The target is a UPF0147 family protein from a Candidatus Woesearchaeota archaeon, possibly just one domain of it.

Target sequence: MVGKKQVDQVIEFLSDLKEESGVPKNVKSKIQEIINSLHDRSDISIKINKALTNLEEIADDANMQSYTRTQIWNVISLLEKLAC

Its site is mostly helical, mixing charged and polar side chains with hydrophobic ones. The binder is an antibody Fv, with heavy (HC) and light (LC) chains each numbered sequentially.

Starting design: VH: EVQLQQSGAEIVRSGASVKLSCAASGFDVEDYSMHWVKQRPEQGLEWIGWILAAIGQTAYAPKFQGKATMTADTSSNTAYLQLSRLTSEDTAVYFCNGRKELETGRLLDYWGQGTTLTVSS VL: DVLMTQTPLSLPVSLGDQASISCRSSQSSLDSDGNKRLEWYLQKPGQSPKLLIYKLSNRASGVPDRFSGSGSGTDFTLKISRVEAEDLGVYYCFQKGFTPRTFGGGTKLEIK

Every structure and binding outcome here comes from computation, not measurement. Each trial modifies the template, the best design so far, and only substitutions that improve it carry forward.

## Trial 1

Problem: HC Asp31 salt-bridges target Lys5, and HC Leu52 packs against target Gln9 and Phe13. Which way would changing aspartate 31 to glutamate and leucine 52 to histidine move predicted binding?

Solution: Sharply downward, in the prediction. No reliable pose emerges, so contacts cannot explain the loss.

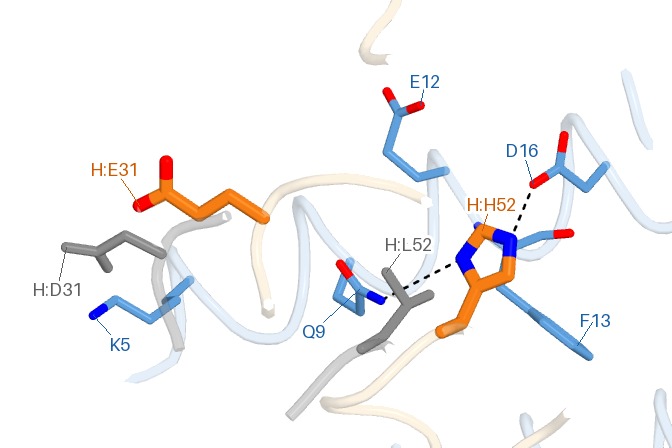
HC positions 31 and 52 become glutamate and histidine near target Lys5, Gln9 and Phe13, with old side chains gray, new ones orange and target residues blue. Only one of the repeated predictions is pictured each time, with dashes for its possible hydrogen bonds; the description keeps to bonds found in a majority of the models.

## Trial 2

Problem: HC Asp28 and Asp31 both salt-bridge target Lys5. Will changing aspartate 28 to glutamate and aspartate 31 to serine strengthen modelled engagement?

Solution: No, it is predicted to be about as strong. Glu28 keeps its bridge, while Ser31 only grazes the target. Neighbouring acids probably suffice for the lysine.

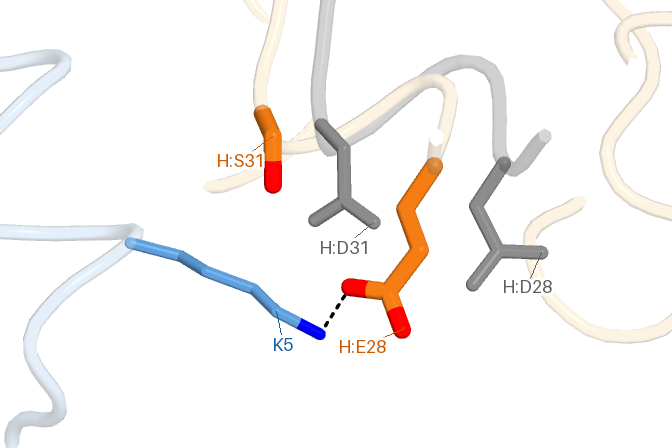
HC positions 28 and 31 become glutamate and serine near target Lys5.

## Trial 3

Problem: HC Ser33 brushes target Gln9, and LC Gly97 brushes target Glu19. Should I expect a boost from serine 33 to proline with glycine 97 to aspartate?

Solution: No, expect little change. The pose shifts, Pro33 rests against target Glu12, and Asp97 forms a backbone hydrogen bond with target Ser21. Lost HC bonds to target Lys4 and Gln9 may offset these gains.

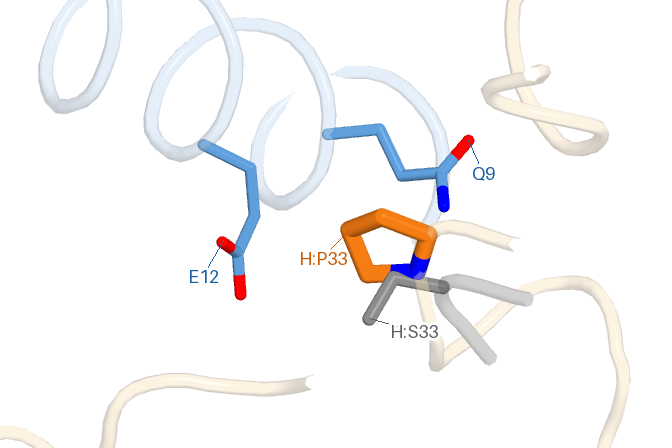
HC serine 33 to proline, with target Gln9 and Glu12.

## Trial 4

Problem: HC Glu30 salt-bridges target Lys5 and makes a backbone hydrogen bond to target Gln9; LC Pro100 has no steady contact. Comment on whether glutamate 30 to aspartate with proline 100 to asparagine favours predicted binding.

Solution: The pair favours predicted binding and enters the template. Asp30 keeps both bonds and also packs against the lysine, while Asn100 grazes target Glu20. LC Ser32 and Arg37 gain contact with target Glu19, and LC Phe98 with target Phe13, though HC Asp31 loses its bridge. The shorter acid may fit more snugly, or removing proline may let the LC loop resettle.

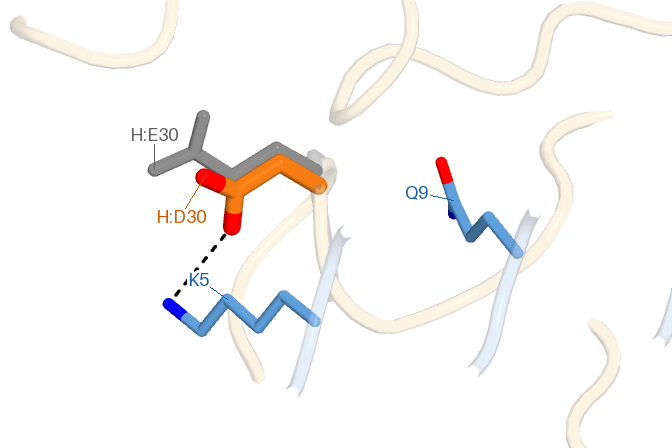
HC glutamate 30 to aspartate, with target Lys5 and Gln9.

## Trial 5

Problem: HC Ser33 now hydrogen-bonds to target Glu12, and HC Ile55 packs against target Gln6, Gln9, Val10 and Leu78. Does serine 33 to histidine with isoleucine 55 to valine leave predicted affinity intact?

Solution: No, predicted affinity drops. His33 loses the hydrogen bond, and the shorter Val55 no longer reaches target Val10. Either loss could matter.

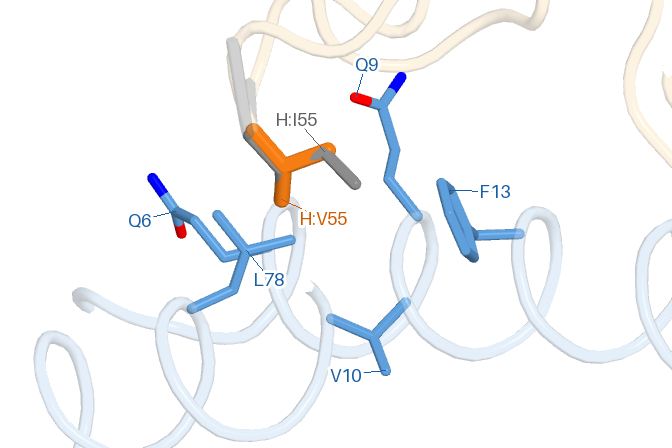
HC isoleucine 55 to valine, with target Gln6, Gln9, Val10 and Leu78.

## Trial 6

Problem: HC Leu52 lies against target Gln9 and Phe13, and LC Arg101 salt-bridges target Asp16. May I ask whether leucine 52 to glycine with arginine 101 to asparagine is bad news for modelled binding?

Solution: The prediction is neither good nor bad. Both positions largely lose contact, but new interactions may compensate, including LC Arg37 bonding to the backbone of target Ser15.

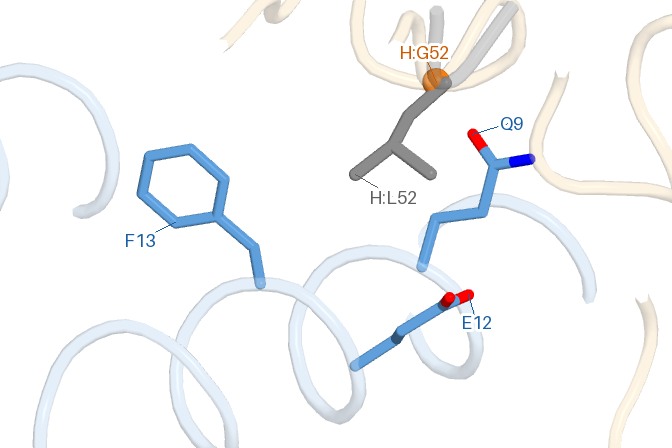
HC leucine 52 to glycine, with target Gln9, Glu12 and Phe13.

## Trial 7

Problem: HC Ile55 covers target Val10 and Leu78, while LC Phe98 touches target Phe13, Asp16, Leu17, Glu20 and Tyr67. In what direction, if any, would isoleucine 55 to arginine with phenylalanine 98 to leucine move predicted binding?

Solution: Far downward, as computed, with no dependable pose. Arginine may be too long and charged for that hydrophobic patch, and leucine may cover less than the ring did.

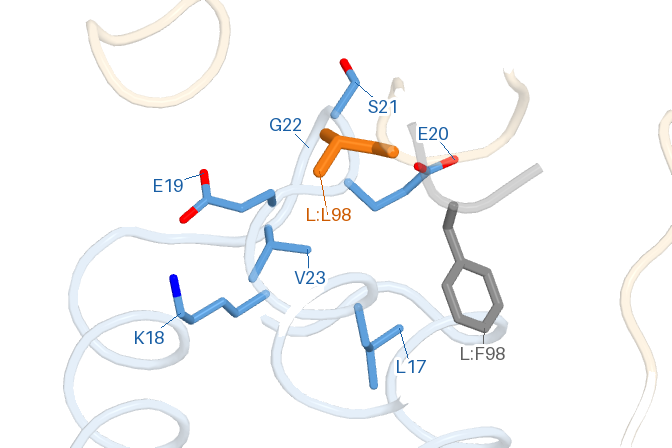
LC phenylalanine 98 to leucine, laid onto the earlier pose, with target Leu17 through Val23.

## Trial 8

Problem: HC Ser33 hydrogen-bonds to target Glu12; LC Asp33 has no steady partner. Will HC serine 33 to phenylalanine with LC aspartate 33 to glycine strengthen predicted engagement?

Solution: No, modelled engagement weakens. Phe33 lies against target Glu12 and Asp16 but cannot replace the hydroxyl's bond, probably a poor trade beside acids. Gly33 stays out of contact, and neighbouring LC Ser32 loses its bond to target Glu19.

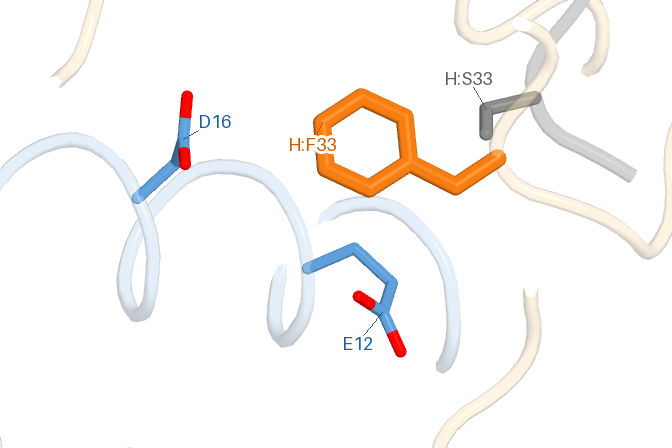
HC serine 33 to phenylalanine, with target Glu12 and Asp16.

## Trial 9

Problem: HC Ile55 packs into the patch around target Val10 and Leu78; LC Asp31 lacks steady contact. Should I expect isoleucine 55 to serine with aspartate 31 to valine to boost binding?

Solution: No, expect a decline. Ser55 makes only a backbone hydrogen bond to target Gln9, and Val31 finds no partner. The small polar serine probably leaves the hydrophobic patch underfilled.

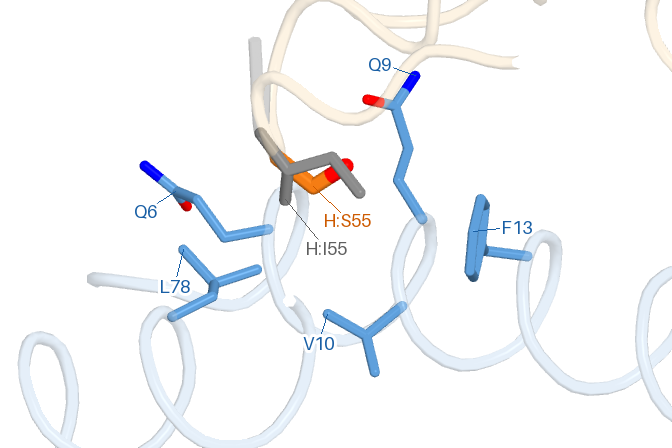
HC isoleucine 55 to serine, with target Gln9, Val10 and Leu78.

## Trial 10

Problem: HC Ala54 sits against target Lys5, Gln6 and Gln9, beside HC Ile55 on target Val10 and Leu78. Comment on how alanine 54 to methionine with isoleucine 55 to valine affects predicted binding.

Solution: The pair strongly disfavours predicted binding. Met54 keeps alanine's contacts, but Val55 again misses target Val10, and HC Ala53 loses its backbone bond to target Gln9. The fall exceeds that with valine in trial 5, suggesting methionine crowds the loop.

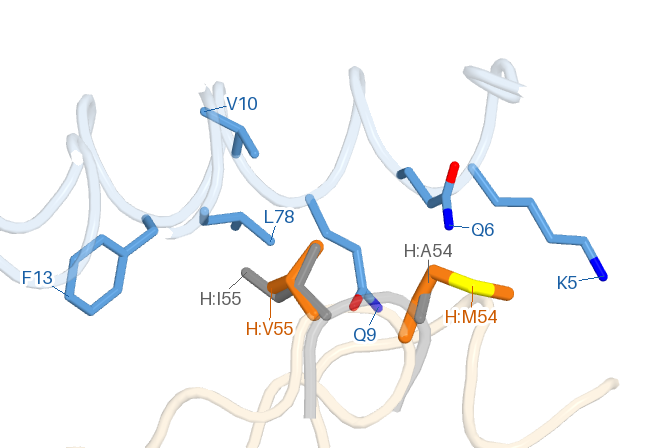
HC positions 54 and 55 become methionine and valine near target Lys5, Gln6, Gln9 and Val10.

## Trial 11

Problem: HC Asp31 rests against target Lys5 near the like-charged target Asp8, and HC Leu52 touches target Gln9 and Phe13. Does aspartate 31 to glutamate with leucine 52 to isoleucine preserve predicted affinity?

Solution: No, computed affinity falls steeply. Glu31 still touches the lysine, but Ile52 loses the phenylalanine, and HC Ala53 its bond to target Gln9. Since glycine at 52 was tolerated, lost packing alone seems insufficient. Isoleucine's branching, or the Glu31 shared with trial 1, may be responsible.

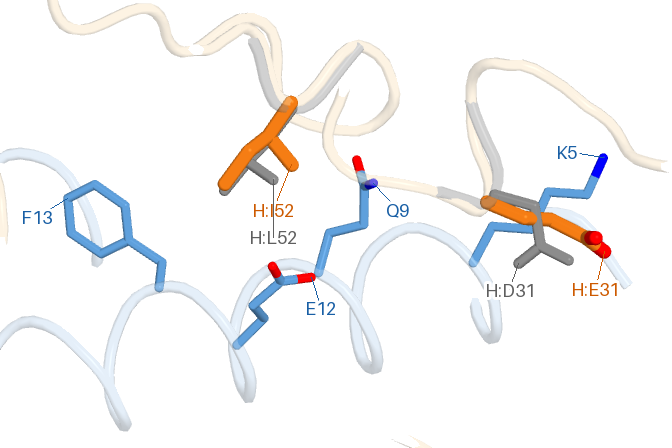
HC positions 31 and 52 become glutamate and isoleucine near target Lys5, Gln9 and Phe13.

## Trial 12

Problem: HC Gln57 touches target Phe13 and Leu78, and LC Phe98 spans target Phe13, Leu17, Tyr67 and nearby acids. Would you mind saying whether glutamine 57 to tyrosine with phenylalanine 98 to tyrosine is bad news for predicted binding?

Solution: Neither good nor bad, as modelled. Tyr57 keeps its partners, while Tyr98 retains only target Tyr67. New packing by HC Trp50 on target Glu12 and Asp16 may help balance this.

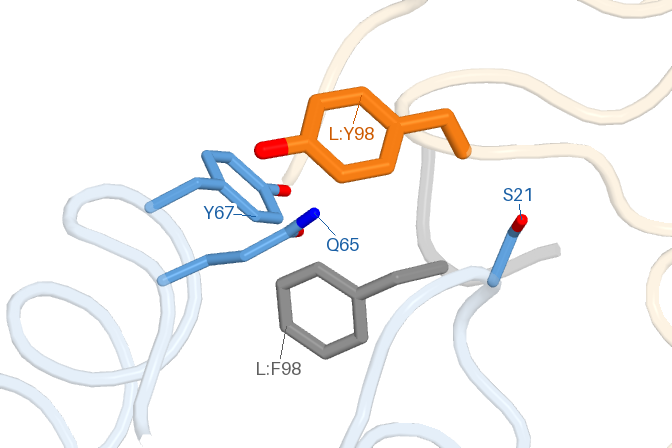
LC phenylalanine 98 to tyrosine, the old binder laid onto the new pose, with target Ser21, Gln65 and Tyr67.

## Trial 13

Problem: HC Ala53 makes a backbone hydrogen bond to target Gln9, and HC Ile55 covers target Val10 and Leu78. Which way would alanine 53 to glycine with isoleucine 55 to histidine move predicted binding?

Solution: Steeply downward, by the prediction, leaving no trustworthy pose. Glycine may loosen the loop, and a polar ring may suit the patch poorly.

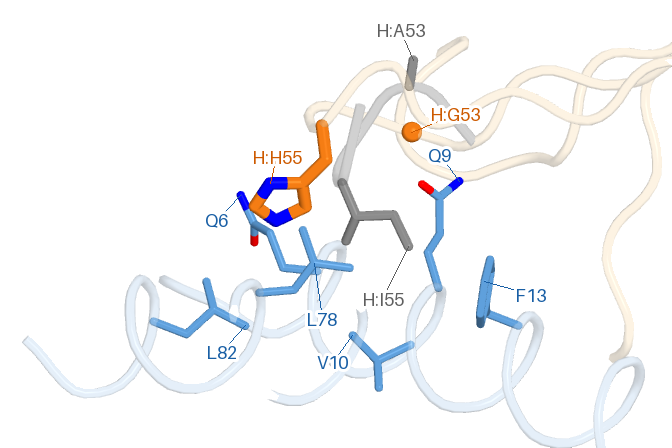
HC glycine 53 and histidine 55 substitutions, laid onto the earlier pose, with target Gln9, Val10 and Leu78.

## Trial 14

Problem: HC Ala54 nestles against target Lys5, Gln6 and Gln9, and LC Ser32 hydrogen-bonds to target Glu19. Will alanine 54 to leucine with serine 32 to aspartate strengthen modelled engagement?

Solution: No, it is predicted to be much weaker. Leu54 stops packing on the Gln9 side chain, Asp32 loses contact, and HC Asp28 and Asp30 lose their bridges to target Lys5. Bulk may displace that lysine, while aspartate may repel the glutamate.

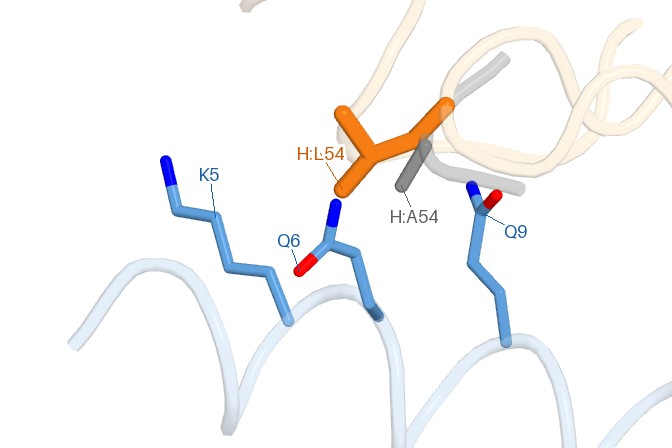
HC alanine 54 to leucine, with target Lys5, Gln6 and Gln9.

## Trial 15

Problem: LC Gly97 has no steady contact, and LC Arg101 salt-bridges target Asp16. Should I expect a boost from glycine 97 to leucine with arginine 101 to threonine?

Solution: Yes, a boost is predicted, and both join the template. Leu97 packs against target Glu19, probably along its nonpolar stem. Thr101 gives up the bridge, but HC Trp50 gains packing on target Glu12 and Asp16, and LC Arg37 bonds to the backbone of target Ser15. Added packing plausibly outweighs the lost bridge, though neither substitution is tested alone.

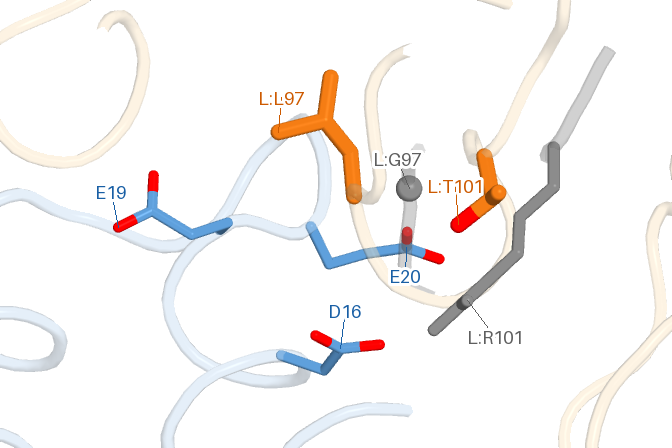
LC glycine 97 to leucine and arginine 101 to threonine, with target Asp16, Glu19 and Glu20.

## Trial 16

Problem: HC Asp30 packs against and salt-bridges target Lys5, and HC Ile55 reaches target Val10 and Leu78. Comment on whether aspartate 30 to serine with isoleucine 55 to leucine favours predicted binding.

Solution: It disfavours predicted binding. Ser30 offers the lysine a hydrogen bond instead, and Leu55 misses target Leu78. Although HC Asp31 regains its bridge, charge at 30 or isoleucine's shape seems to matter.

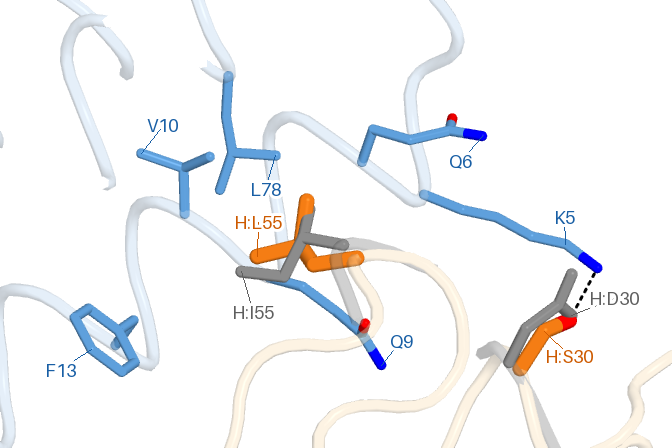
HC positions 30 and 55 become serine and leucine near target Lys5, Val10 and Leu78.

## What the predictions favour

The best design is that of trial 15, carrying HC Asp30 and LC Leu97, Asn100 and Thr101. Its predicted binding is far better than the starting design's, with a confidently modelled interface.

Final design: VH: EVQLQQSGAEIVRSGASVKLSCAASGFDVDDYSMHWVKQRPEQGLEWIGWILAAIGQTAYAPKFQGKATMTADTSSNTAYLQLSRLTSEDTAVYFCNGRKELETGRLLDYWGQGTTLTVSS VL: DVLMTQTPLSLPVSLGDQASISCRSSQSSLDSDGNKRLEWYLQKPGQSPKLLIYKLSNRASGVPDRFSGSGSGTDFTLKISRVEAEDLGVYYCFQKLFTNTTFGGGTKLEIK

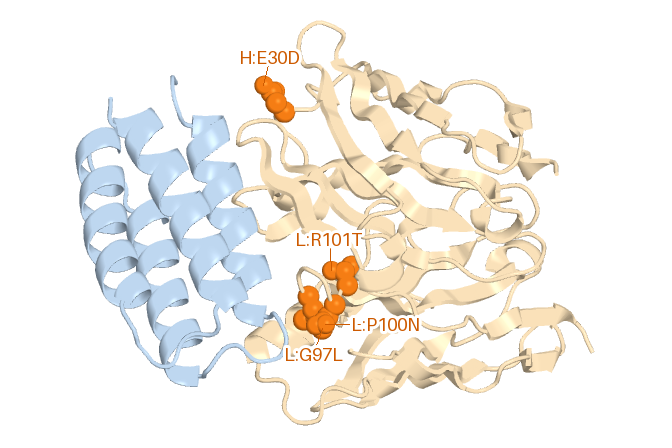
The final complex, target pale blue and binder pale orange, with side chains that differ from the start as orange spheres.

Because every substitution comes paired, preferences at single positions are inferences. The predictions favour acids around target Lys5, notably aspartate at HC 30, and a small hydrogen-bonding serine at HC 33 facing target Glu12. They favour compact alanines at HC 53 and 54 beside target Gln9, and isoleucine at HC 55 against target Val10 and Leu78.

On the LC, they favour an aromatic ring at 98 near target Tyr67 and leucine at 97 against target Glu19. In the final model, LC Asn100 hydrogen-bonds to target Glu20, and LC Arg37 and Lys96 salt-bridge target Asp16, so arginine at LC 101 appears dispensable.

The predictions argue against bulk at HC 54, histidine or phenylalanine at HC 33, and glutamate at HC 31 combined with changes at 52. Above all, they discourage replacing HC Ile55: every variant doing so is predicted to bind less well.